Scientist: The target is a MoaD/ThiS family protein from Desulfobacterales.

Target sequence: MSITVKTYLTMRQVMDNRAVFDVEFDRISIKNLLVELTLMFGPEFKSMVFEENTLNIGPHVRILVNGKHYGTLPDQLNTILTSDDEIGLFPPIAGG

Starting nanobody, numbered sequentially rather than by an antibody scheme: EVQLVESGGGLVQAGGSLRLSCVASGITGLFDHAAWYRQPPGNERDWVATIMGDITKYADSVKGRFTVSRDNAKNTLYLQMNSLEPEDTATYYCWDALFDIWGQGTLVTVSS

The structures and binding effects are all computed, not measured, and could be mistaken.

The first round is L98->T in the binder's CDR3. The leucine rests against target T54 and L55, and its backbone hydrogen-bonds to target K46. Does the mutation loosen the binder's hold?

Colleague: Yes, the predicted hold is reduced, and the variant has no reliable placement on the target. Threonine is shorter and more polar, so it probably covers L55 poorly. The starting design remains the current lead.

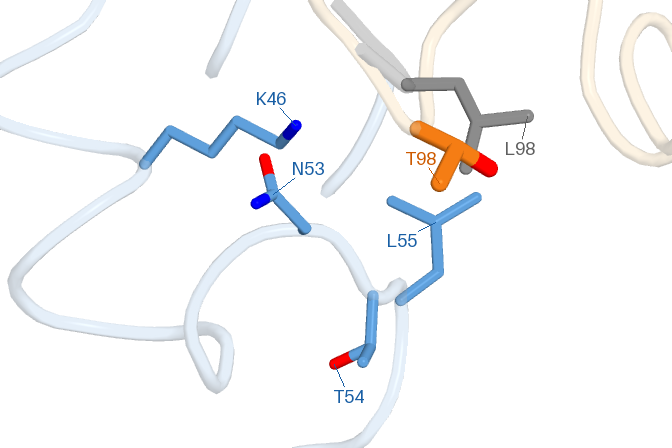
L98->T near target K46, N53, T54 and L55, with the old side chain gray, the new one orange and target residues blue. Dashes in these pictures mark polar contacts in a single prediction; a bond that most other predictions lack is treated as absent in the text.

Scientist: Next door, binder A97 touches target L39 and makes a backbone hydrogen bond to K46. Imagine a version differing only by A97->F. How would its affinity compare?

Colleague: Its predicted affinity is lower, and how it would sit is uncertain. A rigid aromatic ring may be hard to accommodate where the loop runs so close to the target. Alanine stays.

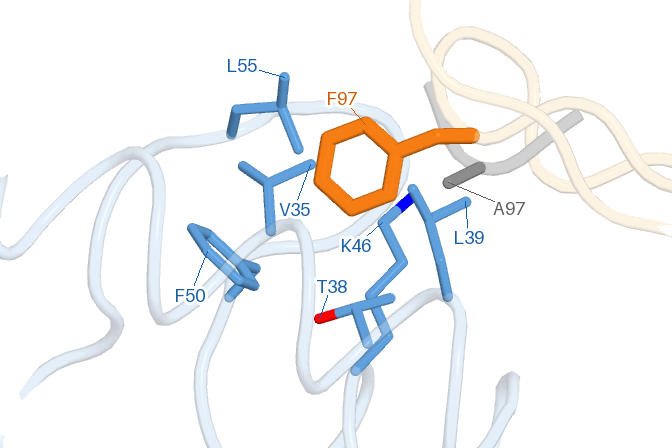
A97->F laid onto the earlier design's pose, with target V35, T38, L39, K46, F50 and L55.

Scientist: I51, in the binder's CDR2, only grazes target L39. What does I51->W do to affinity?

Colleague: It reduces the predicted affinity, and no dependable bound arrangement emerges. So faint a contact doesn't explain that. This position usually points into a nanobody's core, where tryptophan could disturb the fold supporting CDR2.

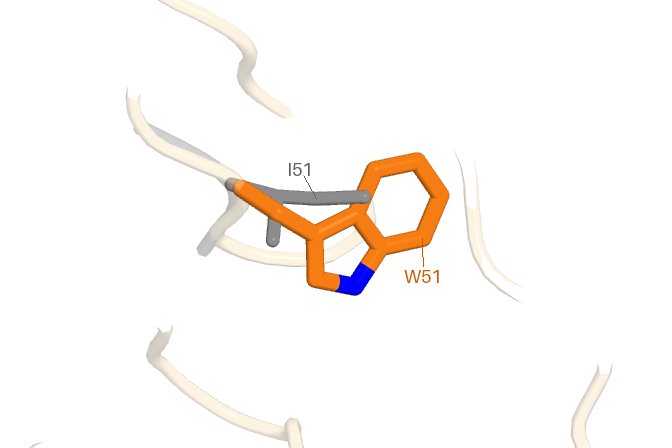
I51->W laid onto the earlier design's pose, with no target residue close enough to draw.

Scientist: Binder M52, also in CDR2, lies against N32, V35 and E36 on a target helix. How does M52->N affect the favourability of binding?

Colleague: It goes up sharply in the prediction, and this variant becomes the current lead. Asparagine hydrogen-bonds to target N32 and E36 while nestling against E36 and L39. Binder A35 and A97 lose touch with L39, but the trade appears worthwhile. The likely reason is that this stretch of helix is polar, and an amide can pair with groups that methionine merely covers.

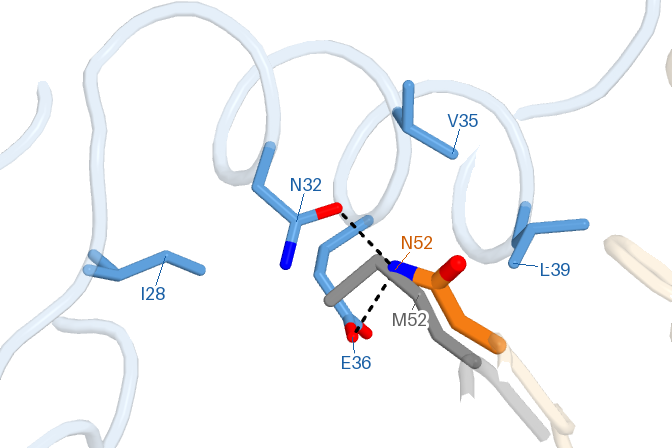
M52->N with target I28, N32, V35, E36 and L39.

Scientist: Then N52->L replaces that asparagine, the partner of target N32 and E36. Where does the variant land relative to the current lead?

Colleague: Far below it in predicted binding, with no trustworthy docked structure. Leucine is about asparagine's size, but its side chain cannot form hydrogen bonds. Together with the methionine result, that suggests polarity is what this site rewards. We keep N52.

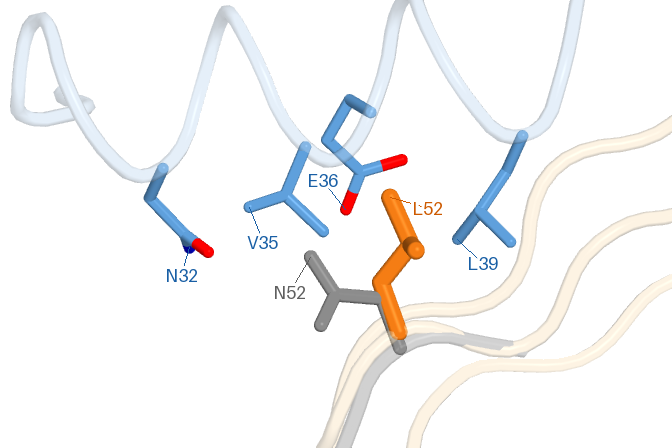
N52->L laid onto the earlier design's pose, with target N32, V35, E36 and L39.

Scientist: Binder A97 now has just its backbone bond to target K46. Does A97->L weaken or strengthen the grip?

Colleague: Neither, the modelled grip is essentially unchanged. Leucine keeps that bond and reaches target T38, L39 and K46, and binder D100 also meets K46. Evidently there is room for a larger side chain, but added contact need not bring a benefit. The mutation is not carried forward.

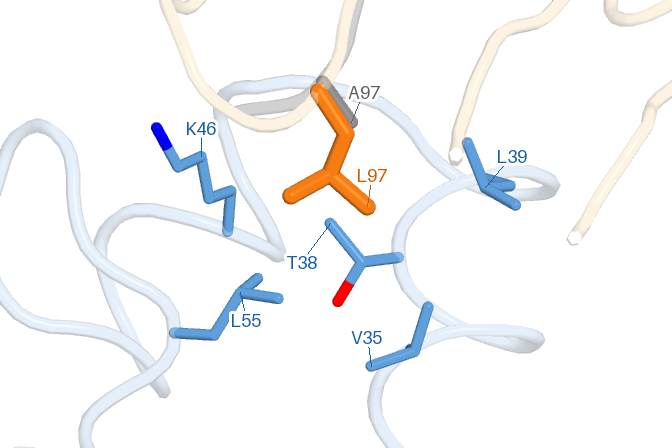
A97->L with target V35, T38, L39, K46 and L55.

Scientist: F99, in the binder's CDR3, only brushes target N53. Does F99->T reduce how well the binder holds on?

Colleague: No, the predicted hold becomes firmer, and T99 joins the current lead. Threonine brushes N53 just as lightly, so the contacts don't account for the gain. Perhaps a small polar residue suits the loop better than a large hydrophobic ring with little to do at the interface.

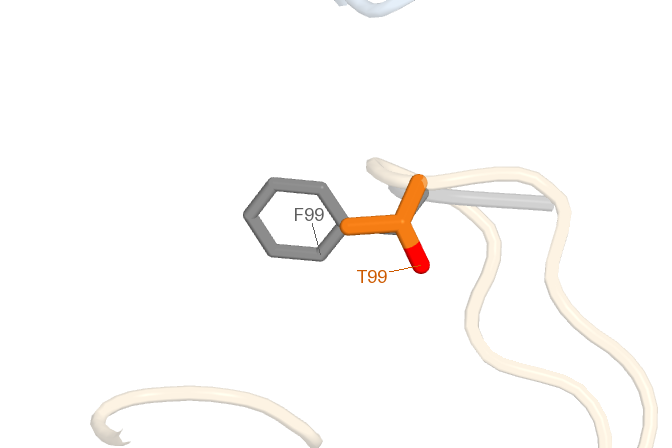
F99->T, with no target residue near enough to be shown.

Scientist: Binder L98 currently touches target T54 and keeps its backbone bond to K46. If L98->I is the only difference, how does affinity compare?

Colleague: The computed affinity is comparable. Isoleucine preserves the backbone bond and leans on L55 instead of T54. It matches leucine in size and greasiness, which may be why it substitutes where threonine doesn't. The current lead retains leucine.

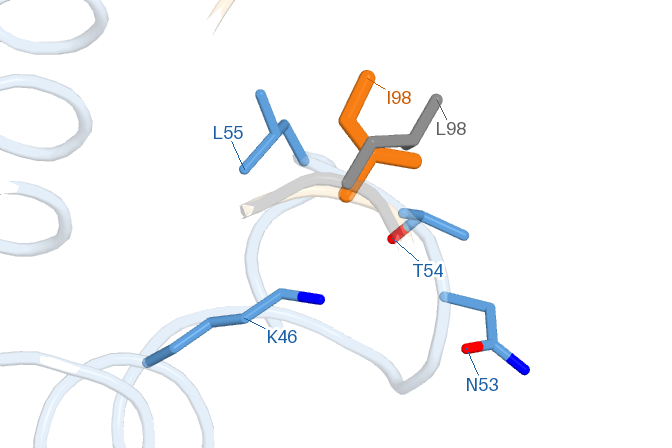
L98->I with target K46, N53, T54 and L55.

Scientist: In CDR1, binder H33 sits against target V35, L39 and L55. What does H33->I do to affinity?

Colleague: It reduces the predicted affinity greatly, and the complex can no longer be modelled with confidence. Those neighbours are all hydrophobic, so isoleucine might seem a natural match. My inference is that histidine's flat ring fits among them in a way a branched chain cannot. Histidine stays.

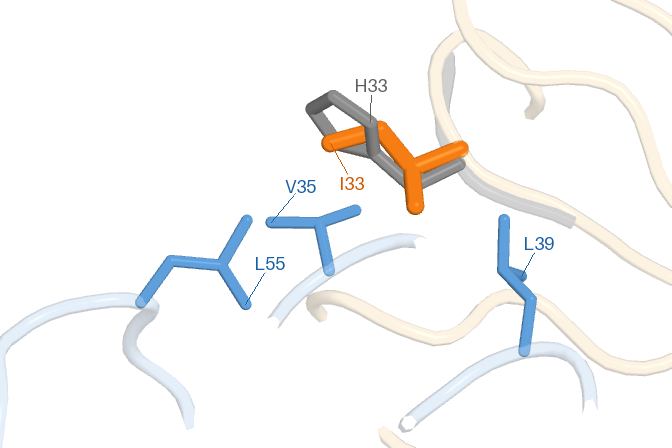
H33->I with target V35, L39 and L55.

Scientist: Binder A34 has only a glancing contact with target L39. How is the favourability of binding affected by A34->S?

Colleague: It is predicted to be about the same. Serine is just as marginal a neighbour of L39, so the added hydroxyl probably has little bearing on the interface. We keep alanine.

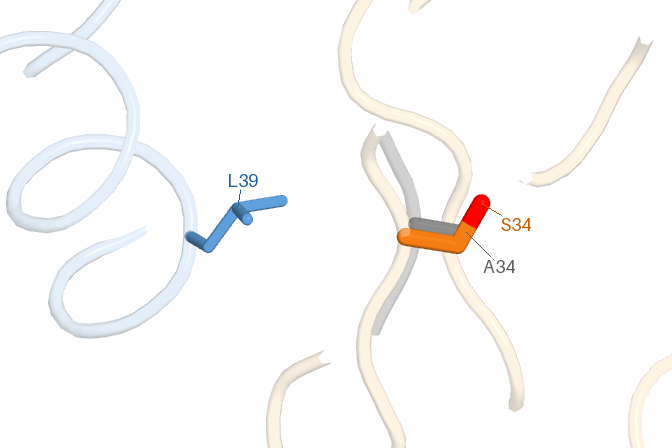
A34->S with target L39.

Scientist: Back at binder A97, with its backbone bond to target K46, where does A97->V land against the current lead?

Colleague: Below it, by prediction. Valine keeps the bond and touches target T38 and L39, but other contacts shift. Binder A35 meets L39, T50 hydrogen-bonds to E36, and N52 bonds to the backbone of N32. Meanwhile, H33 loses L55 and N52 no longer nestles against E36.

Size alone can't be the explanation, since leucine is tolerated. Valine branches right beside the backbone, which may nudge the loop into a poorer fit.

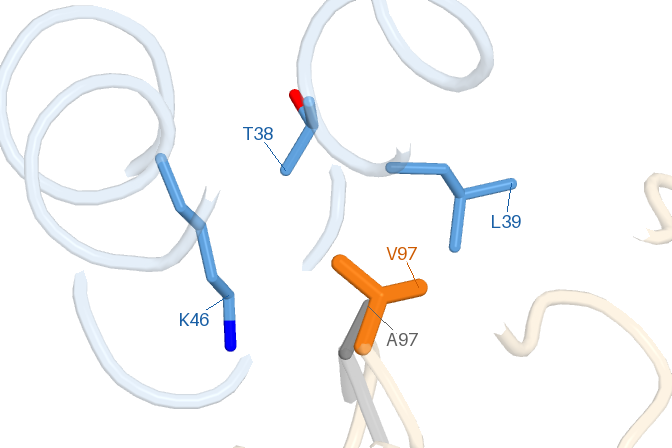
A97->V with target T38, L39 and K46.

Scientist: Binder W95, at the base of CDR3, spreads across target T38, L39, G42 and P43. Does W95->R weaken or strengthen the grip?

Colleague: It weakens the predicted grip severely. Arginine hydrogen-bonds to the backbone of T38 and still touches G42 and P43, but leaves L39. Binder H33 also loses L39, and binder Y37 loses its bonds to the backbone of target M40 and G42.

There are gains, with binder A35 meeting L39, T50 meeting E36 and N52 bonding to the N32 backbone, yet they don't compensate. The broad indole ring probably both covers this patch and keeps its neighbours aligned, so W95 stays.

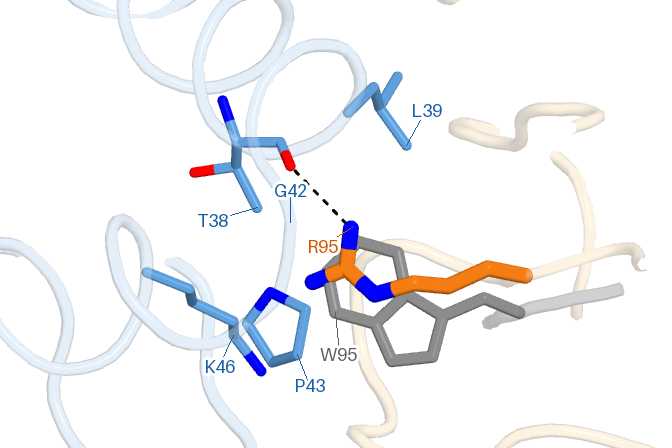
W95->R with target T38, L39, G42, P43 and K46.

Scientist: T50, in the binder's CDR2, contacts target L39 and M40. Does T50->S loosen the hold?

Colleague: No, the hold is predicted to be firmer, and the current lead takes on S50. Serine keeps L39 but gives up M40, and binder H33 loses its contact with L39. Those losses don't explain an improvement. Removing a methyl group may relieve crowding against the helix.

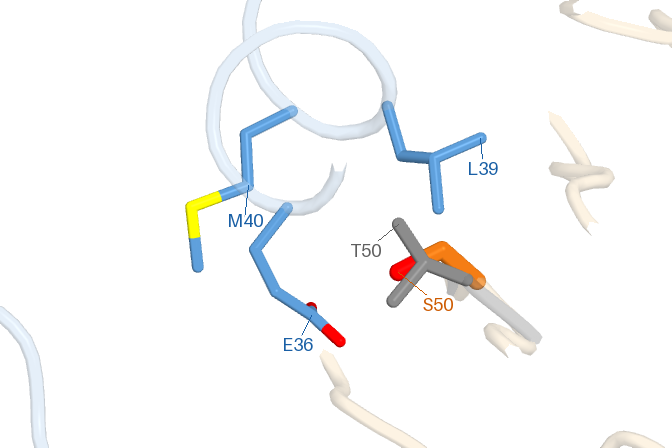
T50->S with target E36, L39 and M40.

Scientist: Imagine A97->L again, now alongside T99 and S50. Binder A97 still offers only its backbone bond to target K46. How would affinity compare?

Colleague: The expected affinity is roughly unchanged. Leucine again reaches target T38, L39 and K46 and preserves the bond. In both backgrounds, filling this space seems to gain about as much as it costs, so alanine remains.

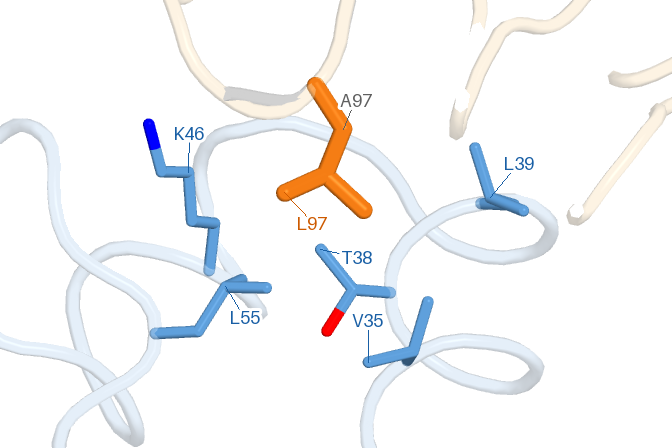
A97->L in the S50 background, with target V35, T38, L39, K46 and L55.

Scientist: In this design, binder L98 touches both T54 and L55 on the target, and its backbone bonds to K46. What does L98->I do to affinity here?

Colleague: It leaves the predicted affinity about where it is. Isoleucine keeps K46 and L55 while letting go of T54, which suggests the T54 contact is dispensable. The current lead is unchanged.

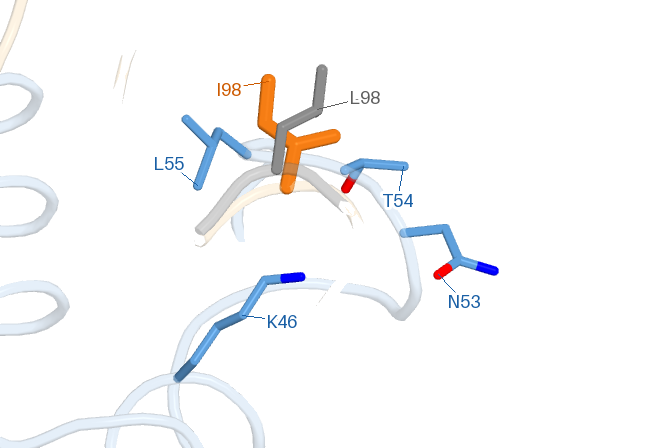
L98->I in the S50 background, with target K46, N53, T54 and L55.

Scientist: D32, in the binder's CDR1, makes no consistent contact with the target. How does D32->L affect the favourability of binding?

Colleague: It is essentially unaffected in the calculation. Leucine finds no lasting partner either, which is presumably why exchanging a charge for a hydrophobic group matters so little. Aspartate stays.

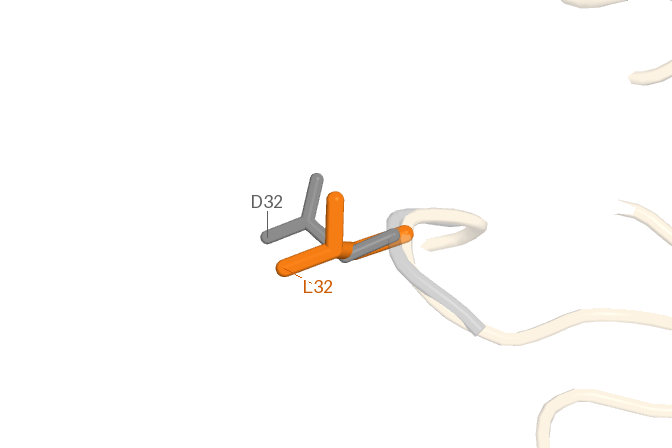
D32->L, with no target residue close enough to draw.

Scientist: Binder I55, in CDR2, skims target F25, N32 and E36. Where does the I55->S variant land?

Colleague: On par with the current lead in predicted binding. Serine skims only E36, and binder Y37 picks up a hydrogen bond to the backbone of target F41. Isoleucine's light contacts at this edge probably contribute little, but the swap brings no clear advantage and isn't kept.

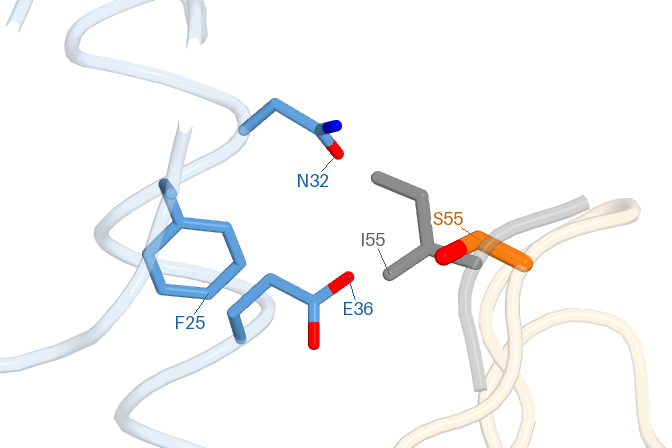
I55->S with target F25, N32 and E36.

Scientist: Does L98->F weaken or strengthen the grip? The binder's leucine still rests on target T54 and L55, with its backbone bonded to K46.

Colleague: It weakens the modelled grip. Phenylalanine keeps K46 and L55 and loses T54, just as isoleucine does, so the contacts alone don't separate them. The ring may simply be too bulky or rigid for this spot. Leucine stays.

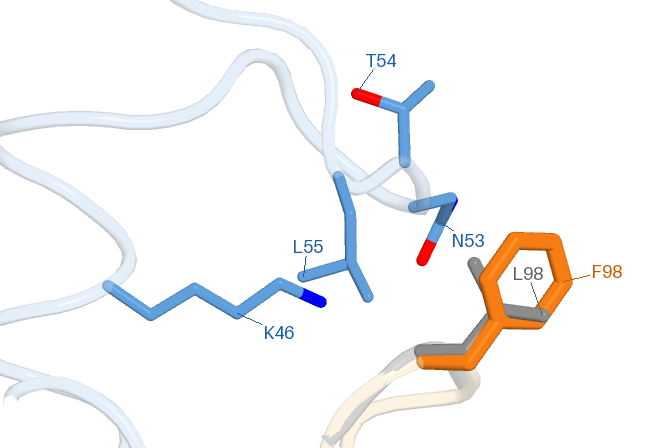
L98->F with target K46, N53, T54 and L55.

Scientist: Which design comes out best overall?

Colleague: The one carrying M52->N, F99->T and T50->S. It is predicted to bind far better than the starting nanobody, and its interface is modelled with confidence.

Final sequence: EVQLVESGGGLVQAGGSLRLSCVASGITGLFDHAAWYRQPPGNERDWVASINGDITKYADSVKGRFTVSRDNAKNTLYLQMNSLEPEDTATYYCWDALTDIWGQGTLVTVSS

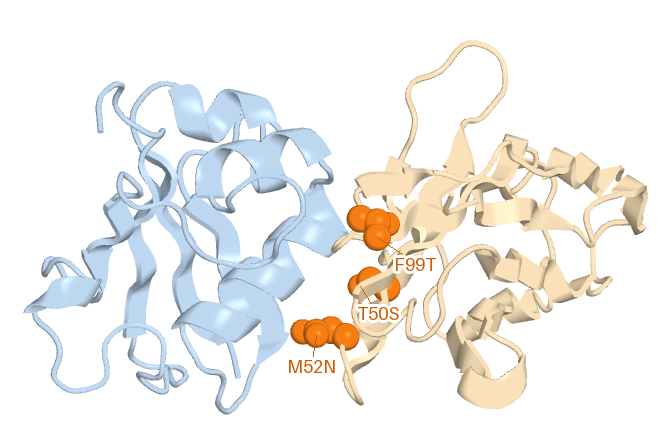
The whole final complex, with the target pale blue, the binder pale orange and the side chains that differ from the start as orange spheres.

Scientist: So what does this target want from a binder?

Colleague: The predictions favor matching the changing chemistry along the target helix from N32 to F41. At the polar end, N32 and E36 suit a hydrogen-bonding side chain, such as asparagine at binder position 52. Further along, they favor rings, with binder H33 against target V35 and L55, and binder W95 across T38, L39, G42 and P43. Beside L39, binder position 50 does better with serine than with threonine.

In CDR3, the binder's backbone at 97 and 98 bonds to target K46. The predictions favor alanine or leucine at 97, a medium aliphatic side chain at 98 to meet target L55, and threonine over phenylalanine at 99.

Other binder contacts persist but are untested by mutation. Y37 bonds to the backbone of target L39, M40 and G42, W47 touches M40, and W102 touches P43. K57 bonds to the backbone of E24 and lies against F25. Binder positions 32, 34 and 55 tolerate the substitutions tried.

The predictions argue against methionine or leucine at binder position 52, isoleucine at 33, arginine at 95, tryptophan at 51, valine or phenylalanine at 97, and threonine or phenylalanine at 98. Throughout, they favor suitable shape and polarity over simply adding contact.